The target is an Hpt domain-containing protein from Achromobacter marplatensis.

Target sequence: MPHDPKVPQRGGEASRRADPGPAVPASLRRLFLDTMSSDVATLEQSLAQRDGQAAQLMLHRIRGALAMVKLTEILTRVDAFDTQVRRDGWNEHAFRMASRLMLELRAFLVQV

Starting nanobody, numbered sequentially along the chain: EVQLVESGGGLVQAGGSLRLSCVASGITSSYSKRAWYRQPPGNERDWVATILLGATVYADSVKGRFTVSRDNAKNTLYLQMNSLEPEDTATYYCWDYSNDIWGQGTLVTVSS

Modelled complex:
């Protein structure tokens, strides 16, 4: 639940283990997850089609969502990548870095 | 309007394997976070595993033995359970975050 989210889960067989986290405030978590999941899925499709312009649009939307909830560490990496792509274009290095960033985003989102 | 139905539970010997399914019906997002929980007899419902966009996270007690996966074309969430132990005996539930709904559960009994 939400609240969130985590449901009832207070415990379990790993009863002392903290919930995987809520870096995202509870009041924003549902909106954040719904928006980010859709945008990251679209980013994945754009990268698979090697469509750098579509990928750029999704990264812009993802950046906005990260900024809204003040996730500064991930946001810094997204901003650095955006700067690099604006400078160098969508070359093979850019596609590899975007794919790594996408995997990082998915690993973070599954824990929210 | 969304429903979740678990199946695949049953009686299995310790060390054995079992695969659970959770079929979703109704309007559902392929991006929605989904999870497996379990409720051992006489105990609270415990978190088992979560999946979002292909990324997964597991409770420590099941890591290496259980695998969650998702077939979006069939709207089906799976839990492959290997190396089962008597402590895995529980009613297993699937959960959809976006709609905050649970299935009715499927009973798994692991005999020693």
């Amino acid at each position: 639940m939400p609240h969130d989210p985590k449901v009832p889960q207070r415990g379990g067989e790993a009863s002392r283990r903290a919930d995987p986290g809520p870096a995202v405030p509870a009041s924003l978590r549902r909106l954040f997850l719904d928006t980010m999941s859709s945008d990251v899925a679209t980013l994945e499709q754009s990268l698979a089609q090697r469509d750098g312009q579509a990928a750029q649009l999704m990264l812009h939307r993802i950046r906005g969502a990260l900024a809204m909830v003040k996730l500064t560490e991930i946001l810094t990496r997204v901003d650095a990548f955006d700067t690099q792509v604006r400078r160098d274009g969508w070359n093979e290095h850019a596609f590899r870095m975007a794919s790594r960033l996408m995997l990082e985003l998915r690993a973070f989102l599954v824990q929210v | 309007e969304v429903q979740l139905v678990e199946s695949g539970g049953g009686l299995v010997q310790a060390g054995g394997s079992l695969r659970l399914s959770c079929v979703a019906s109704g309007i559902t997002s392929s991006y929605s976070k989904r999870a497996w929980y379990r409720q051992p007899p006489g105990n609270e419902r415990d978190w088992v595993a979560t999946i979002l966009l292909g990324a997964t996270v597991y409770a420590d007690s099941v890591k290496g033995r259980f695998t969650v996966s998702r077939d979006n074309a069939k709207n089906t969430l799976y839990l492959q359970m290997n190396s089962l132990e008597p402590e895995d005996t529980a009613t297993y539930y699937c959960w959809d975050y976006s709609n905050d709904i649970w299935g009715q559960g499927t009973l798994v009994t692991v005999s020693s």

All structures and binding outcomes here are predictions from modeled complexes, not measurements.

The first variant, Leu53→Lys + Trp95→Phe + Tyr97→Glu, is expected to be a much weaker binder than the starting design. In CDR2, Leu53 originally rests against the target's Ser37, Val40, Ala41 and Arg106. In CDR3, Tyr97 lies against target Arg30 and Leu33, while Trp95 makes no lasting contact. The variant has no reliable pose, but a lysine beside the positive Arg106 is a plausible liability.

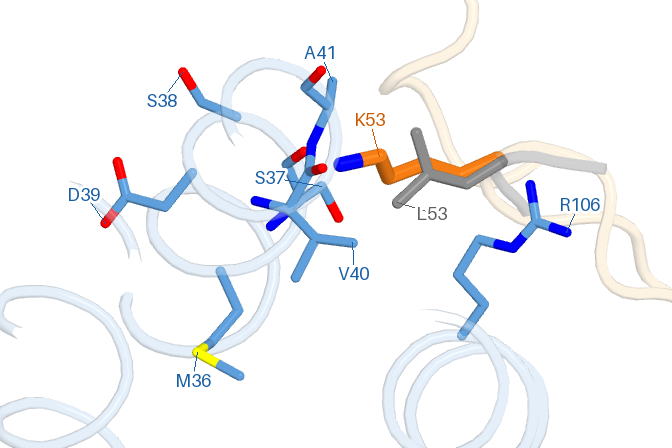
Leu53→Lys overlaid on the earlier pose near target Val40, Ala41 and Arg106, with the old side chain gray, the new one orange and target residues blue. Only one of the repeated predictions is pictured each time, with dashes for its possible hydrogen bonds; the text follows the consensus of the predictions, so the two can differ.

Thr50→Ile + Ile51→Leu + Asn99→Trp is strongly disfavored by the calculation. In CDR2, Thr50 sits against target Val110 and Ile51 grazes it, while Asn99 in CDR3 only brushes target Arg30. The model cannot place the variant with confidence, and these modest contacts do not explain why.

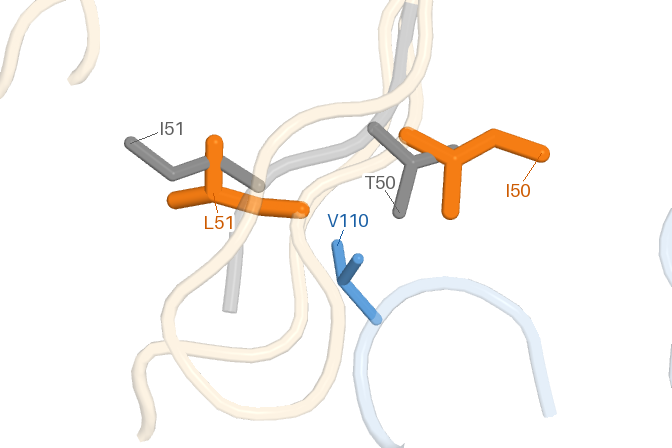
Thr50→Ile and Ile51→Leu overlaid on the earlier pose beside target Val110.

Tyr31→Asn + Leu53→Ile + Tyr97→Asn is computed to be highly unfavorable. Tyr31, in CDR1, covers the target's Ser37, Ser38 and Ala41. The variant trades both interface tyrosines for small amides and moves the branch of residue 53 closer to the backbone. Lost packing may be why no dependable pose emerges.

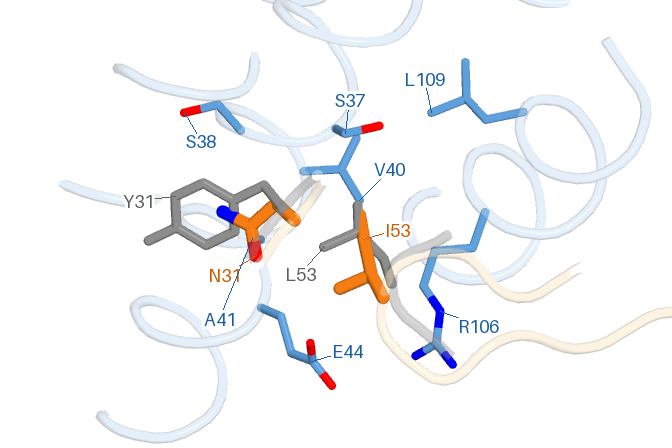
Leu53→Ile and Tyr31→Asn near target Ser37, Ser38, Val40, Ala41 and Arg106.

With Tyr31→Arg + Thr50→Arg, the nanobody is expected to be a far weaker binder. Long, positive side chains replace residues that lie against target Ser37, Ser38 and Ala41 on one side and Val110 on the other. The complex is too uncertain to show whether either arginine is responsible.

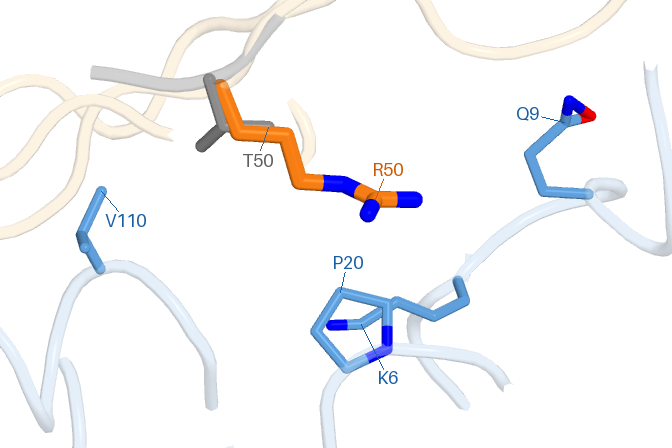
Thr50→Arg overlaid on the earlier pose, with target Lys6, Gln9, Pro20 and Val110.

The calculation disfavors Leu52→His + Asp100→Lys. In CDR2, His52 retains the leucine's contacts with target Leu109 and Val110 and adds a hydrogen bond to Ser37. In CDR3, however, Lys100 presses a positive charge against target Arg30, which the aspartate only skimmed. The pose shifts, and although the binder's Lys33 gains a hydrogen bond to the target's Leu109 backbone, Tyr97 loses its hold on Arg30 and Leu33. Repulsion may outweigh the new bonds.

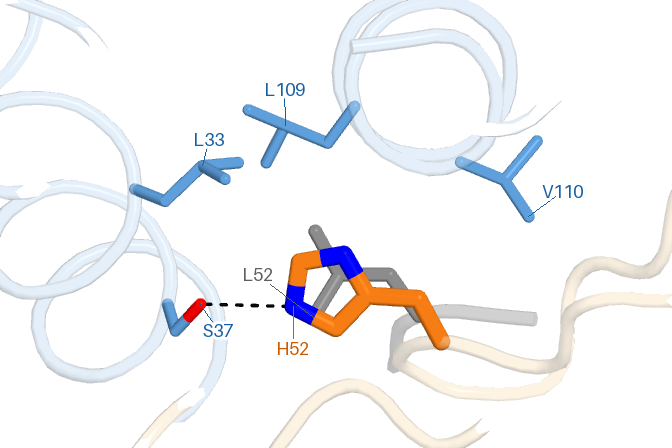
Leu52→His among target Leu33, Ser37, Leu109 and Val110.

Tyr31→Asn + Thr50→Asn + Tyr97→Glu is computed to be essentially neutral, so the starting design remains the incumbent. In a shifted pose, Glu97 forms a salt bridge with target Arg29 and keeps the backbone hydrogen bond to Arg30. Asn50 and Lys33 bond to the target backbone at Val110 and Leu109, respectively. These gains may be offset by lost packing, since Asn31 no longer covers target Ser38 and Glu97 no longer lies against Arg30. Evidently neither Asn31 nor Glu97 rules out a defined complex.

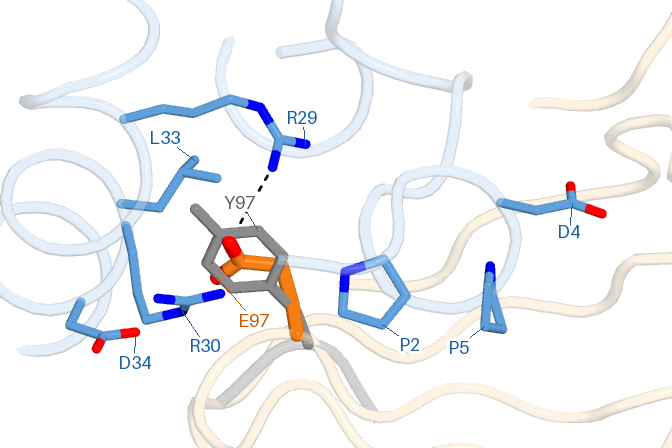
Tyr97→Glu beside target Arg29, Arg30 and Leu33.

Ala59→Glu + Asp100→Ile is heavily disfavored by the calculation. Ala59, in CDR2, has no persistent target contact, and Asp100 is at the fringe of target Arg30. Removing an acid near that arginine could matter, but with no trustworthy pose the large penalty remains unexplained.

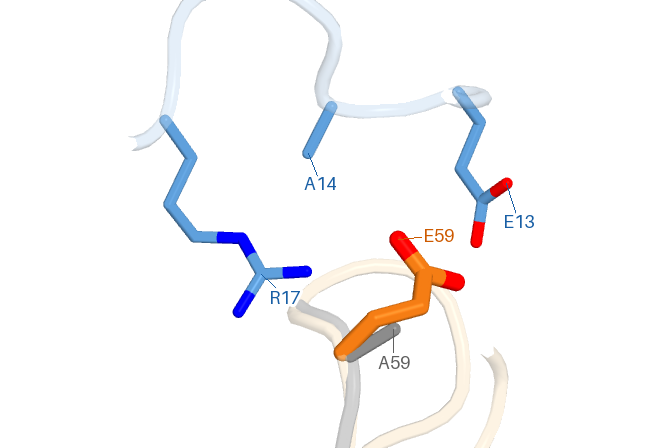
Ala59→Glu overlaid on the earlier pose, with target Glu13, Ala14 and Arg17.

The variant Leu52→Glu + Leu53→Val + Ala55→Lys is expected to be a much weaker binder. The original CDR2 residues form a nonpolar surface against target Val40, Arg106, Leu109 and Val110, and the variant finds no convincing pose. Charges are costly to bury, so adding them here while shortening residue 53 probably spoils the fit.

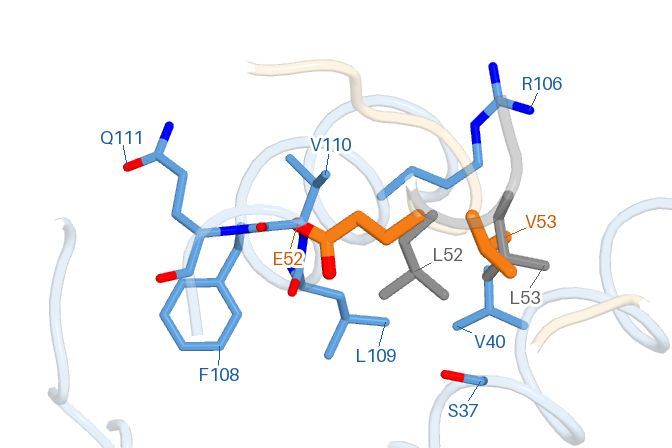
Leu53→Val and Leu52→Glu overlaid on the earlier pose near target Val40, Arg106, Leu109 and Val110.

Tyr31→Arg + Tyr97→Asp is favored by the calculation and becomes the incumbent. Asp97 gives up the tyrosine's packing but forms salt bridges with target Arg29 and Arg30, keeping the backbone hydrogen bond to Arg30. Arg31 still covers target Ser37, Ser38 and Ala41, and its backbone now bonds to Ser37. As the pose shifts, Leu53 leaves target Ala41, and Lys33 gains bonds to the target backbone at Leu109 and Val110, despite nearing Arg29. Matching an acid to the neighboring arginines is a likely benefit, though the two replacements cannot be credited separately.

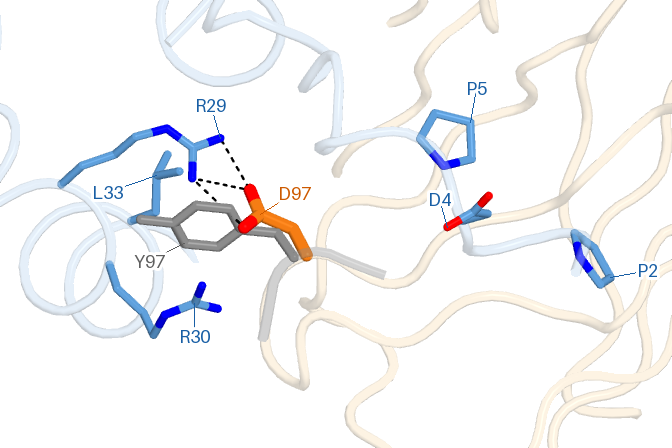
Tyr97→Asp beside target Arg29, Arg30 and Leu33.

Against this incumbent, Arg31→Gln + Lys33→Asn + Thr50→Val is computed to be very unfavorable. Lys33, in CDR1, lies along target Leu33 and Val110 and hydrogen bonds to the backbone of Leu109, Val110 and Val112. Asparagine is probably too short to do the same. Contacts of Arg31 with target Ser37 and of Thr50 with Val110 are also at stake, and no clear pose remains.

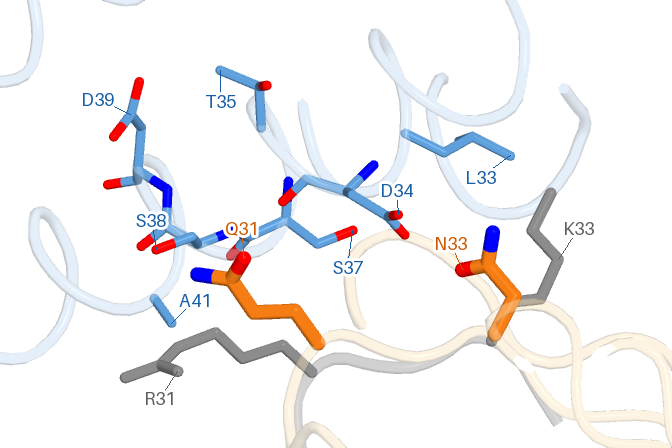
Lys33→Asn and Arg31→Gln overlaid on the earlier pose near target Leu33, Ser37, Ser38 and Ala41.

The calculation strongly disfavors Thr50→Asp + Val57→Pro. Both original CDR2 residues rest on target Val110. Aspartate offers a charge to that nonpolar side chain, and proline removes a backbone hydrogen bond donor and may distort the strand. Either could account for the lack of a reliable pose.

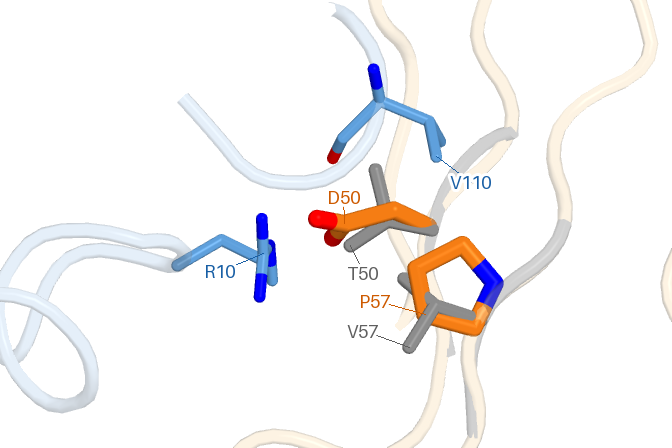
Thr50→Asp and Val57→Pro overlaid on the earlier pose, with target Arg10 and Val110.

Thr50→Arg + Ile51→Tyr + Val57→Ala is expected to be a stronger binder, and all three replacements join Arg31 and Asp97 in the new incumbent. Arg50 and Ala57 merely graze target Val110 and Gln111, where their predecessors rested on Val110, and Tyr51 stays marginal. Elsewhere, Arg31 gains hydrogen bonds to target Thr42 and the Ser38 backbone, Leu53 regains Ala41, and Lys33 loses its bonds to Leu109 and Val110. The benefit may therefore be indirect, through better seating on the helix that carries Ser38. Arg31 and Arg50, strongly disfavored together earlier, are compatible in this background.

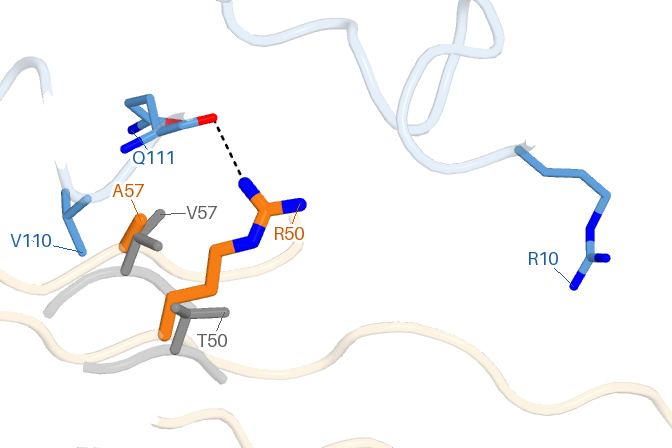
Thr50→Arg and Val57→Ala near target Arg10, Val110 and Gln111.

Lys33→Ile + Ala55→Asp + Asp100→Asn is computed to be highly unfavorable, and its pose is uncertain. Isoleucine cannot reproduce the lysine's hydrogen bond to the target's Val112 backbone. Asp55 brings a charge to where alanine fits against target Arg106 and Val110, and Asn100 removes one beside Arg30. Each is a possible cost.

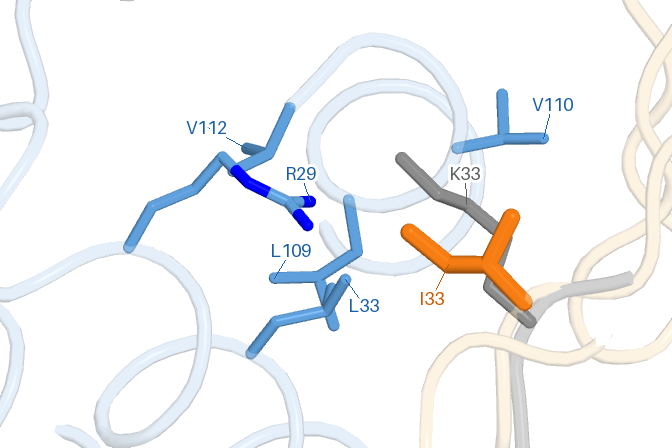
Lys33→Ile overlaid on the earlier pose among target Arg29, Leu33, Val110 and Val112.

Tyr51→Ile + Asp97→Asn + Asp100→Asn yields what is expected to be a far weaker binder. The nanobody adopts a different pose, with Ile51 out of steady contact, Asn97 bonded to target Gln111 and Asn100 brushing Val7. The salt bridges to target Arg29 and Arg30 are gone. Because asparagine resembles aspartate in shape, this suggests that negative charge helps locate CDR3.

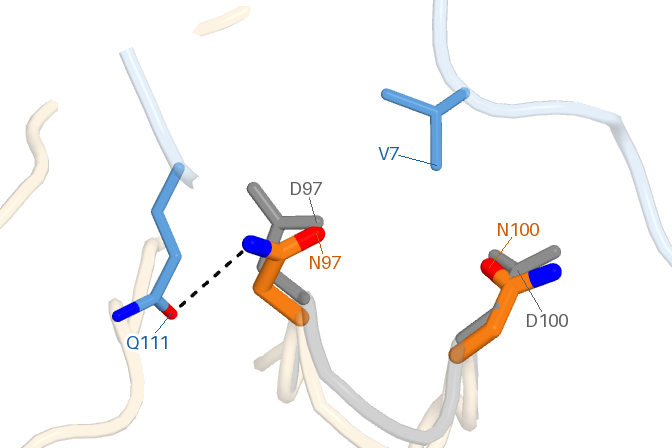
Asp97→Asn and Asp100→Asn with target Val7 and Gln111, the old binder overlaid on the new pose.

Arg50→Lys + Tyr51→Trp + Leu53→Phe is strongly disfavored by the calculation. Lys50 forms a salt bridge with target Asp19 and Trp51 remains peripheral, while Phe53 keeps the leucine's contacts except that with target Val40. In the shifted pose, Lys33 regains its bonds to target Leu109 and Val110 but leaves Leu33, and Arg31 loses its bonds to Thr42 and the Ser38 backbone. The fit along that helix seems to matter more than the added salt bridge.

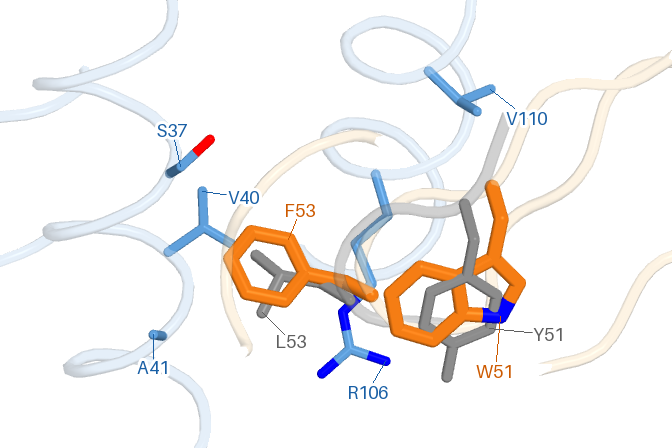
Leu53→Phe and Tyr51→Trp with target Ser37, Val40, Ala41, Arg106 and Val110.

The pair Asp97→Ser + Ser98→Ala is computed to be very unfavorable. Ser97 loses the salt bridges to target Arg29 and Arg30, retaining only glancing contacts. Ala98 bonds through its backbone to Arg30 but lacks the hydroxyl that served target Asp34. The pose shifts, and new bonds from Arg31 to target Ser37 and from Lys33 to Val110 apparently cannot make up for these CDR3 losses.

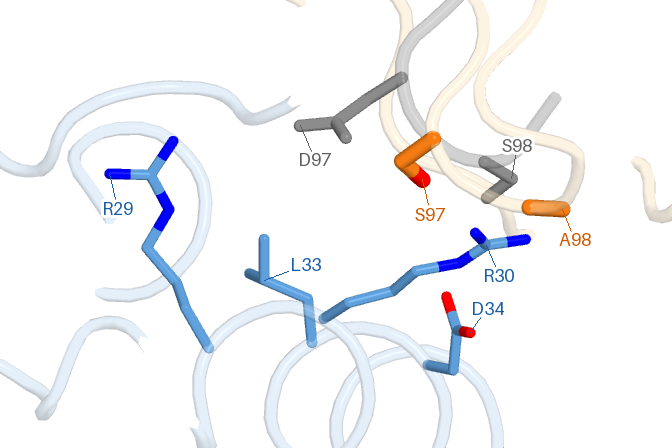
Asp97→Ser and Ser98→Ala beside target Arg29, Arg30 and Asp34.

With Arg31→Ser + Tyr58→Phe + Ser98→Trp, the design is expected to be a much weaker binder. Ser31 contacts only target Ser37, giving up the arginine's hydrogen bonds to Ser38 and Thr42. Trp98 exchanges the bond to target Asp34 for a backbone bond to Arg30, and Asp100 slips off Arg30 as the pose moves. Residue 58, in CDR2, makes no steady contact either way, so the lost polar interactions are the likelier cause.

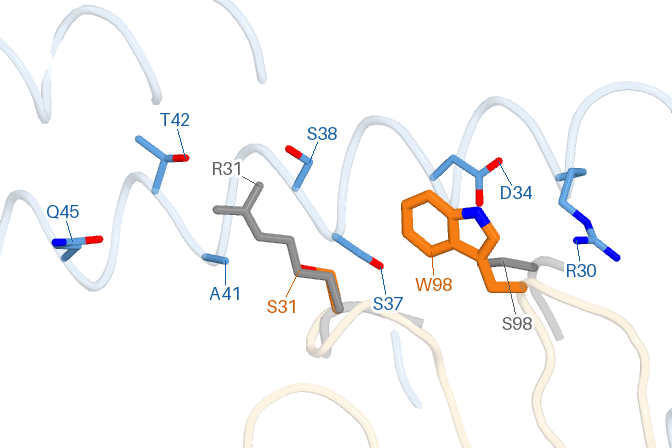
Arg31→Ser and Ser98→Trp with target Arg30, Asp34, Ser37, Ser38 and Thr42.

The calculation heavily disfavors Arg31→Thr + Asp97→Gln + Asp100→Tyr. Thr31 lies against target Ser37, Ser38 and Ala41 without the arginine's hydrogen bonds. Gln97 rests on target Leu33 in place of the salt bridges, and Tyr100 meets Arg30 without a complementary charge. Although the shifted pose adds bonds from Lys33 to target Val110 and from Ser98 to Arg30, packing here appears a poor substitute for the polar contacts removed.

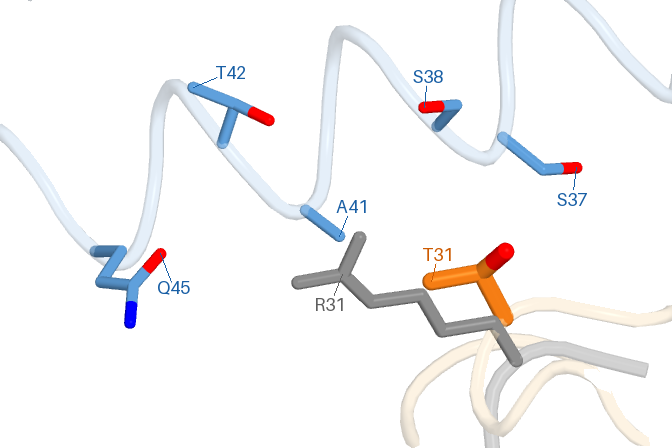
Arg31→Thr beside target Ser37, Ser38, Ala41 and Thr42.

The best design overall carries Tyr31→Arg + Thr50→Arg + Ile51→Tyr + Val57→Ala + Tyr97→Asp. It is expected to be a much stronger binder than the starting nanobody, and its interface is modeled with confidence.

Final sequence: EVQLVESGGGLVQAGGSLRLSCVASGITSSRSKRAWYRQPPGNERDWVARYLLGATAYADSVKGRFTVSRDNAKNTLYLQMNSLEPEDTATYYCWDDSNDIWGQGTLVTVSS

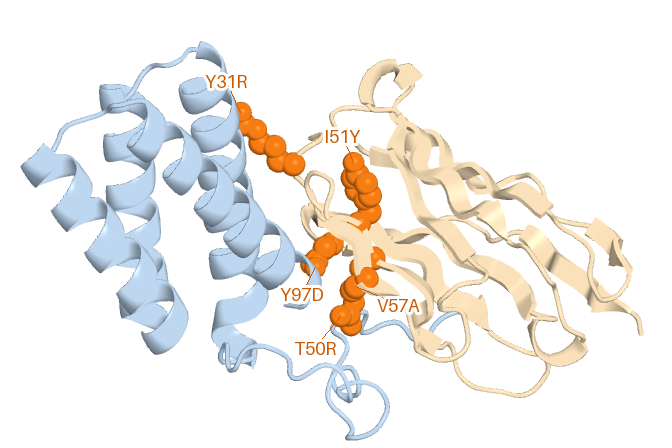
The final complex, with the target pale blue, the binder pale orange and side chains that differ from the start shown as orange spheres.

For this target, the predictions favor an acidic CDR3, with Asp97 paired to target Arg29 and Arg30, Asp100 alongside Arg30, and the small hydroxyl of Ser98 meeting Asp34. In CDR1 they favor long hydrogen bond donors, with Arg31 reaching target Ser38 and Thr42, and Lys33 reaching the Val112 backbone. In CDR2 they favor nonpolar Leu52, Leu53 and Ala55 against target Val40, Ala41, Arg106, Leu109 and Val110. Binder positions 50, 51 and 57 need little direct contact, and framework Glu44, never varied, forms a salt bridge with target Arg10.

The calculations argue against neutralizing the CDR3 acids, placing a positive charge beside target Arg30, shortening the CDR1 donors, or charging or reshaping the nonpolar CDR2 surface. Because every variant combines replacements, these preferences are inferences, and a residue that belongs to a disfavored combination may still suit another.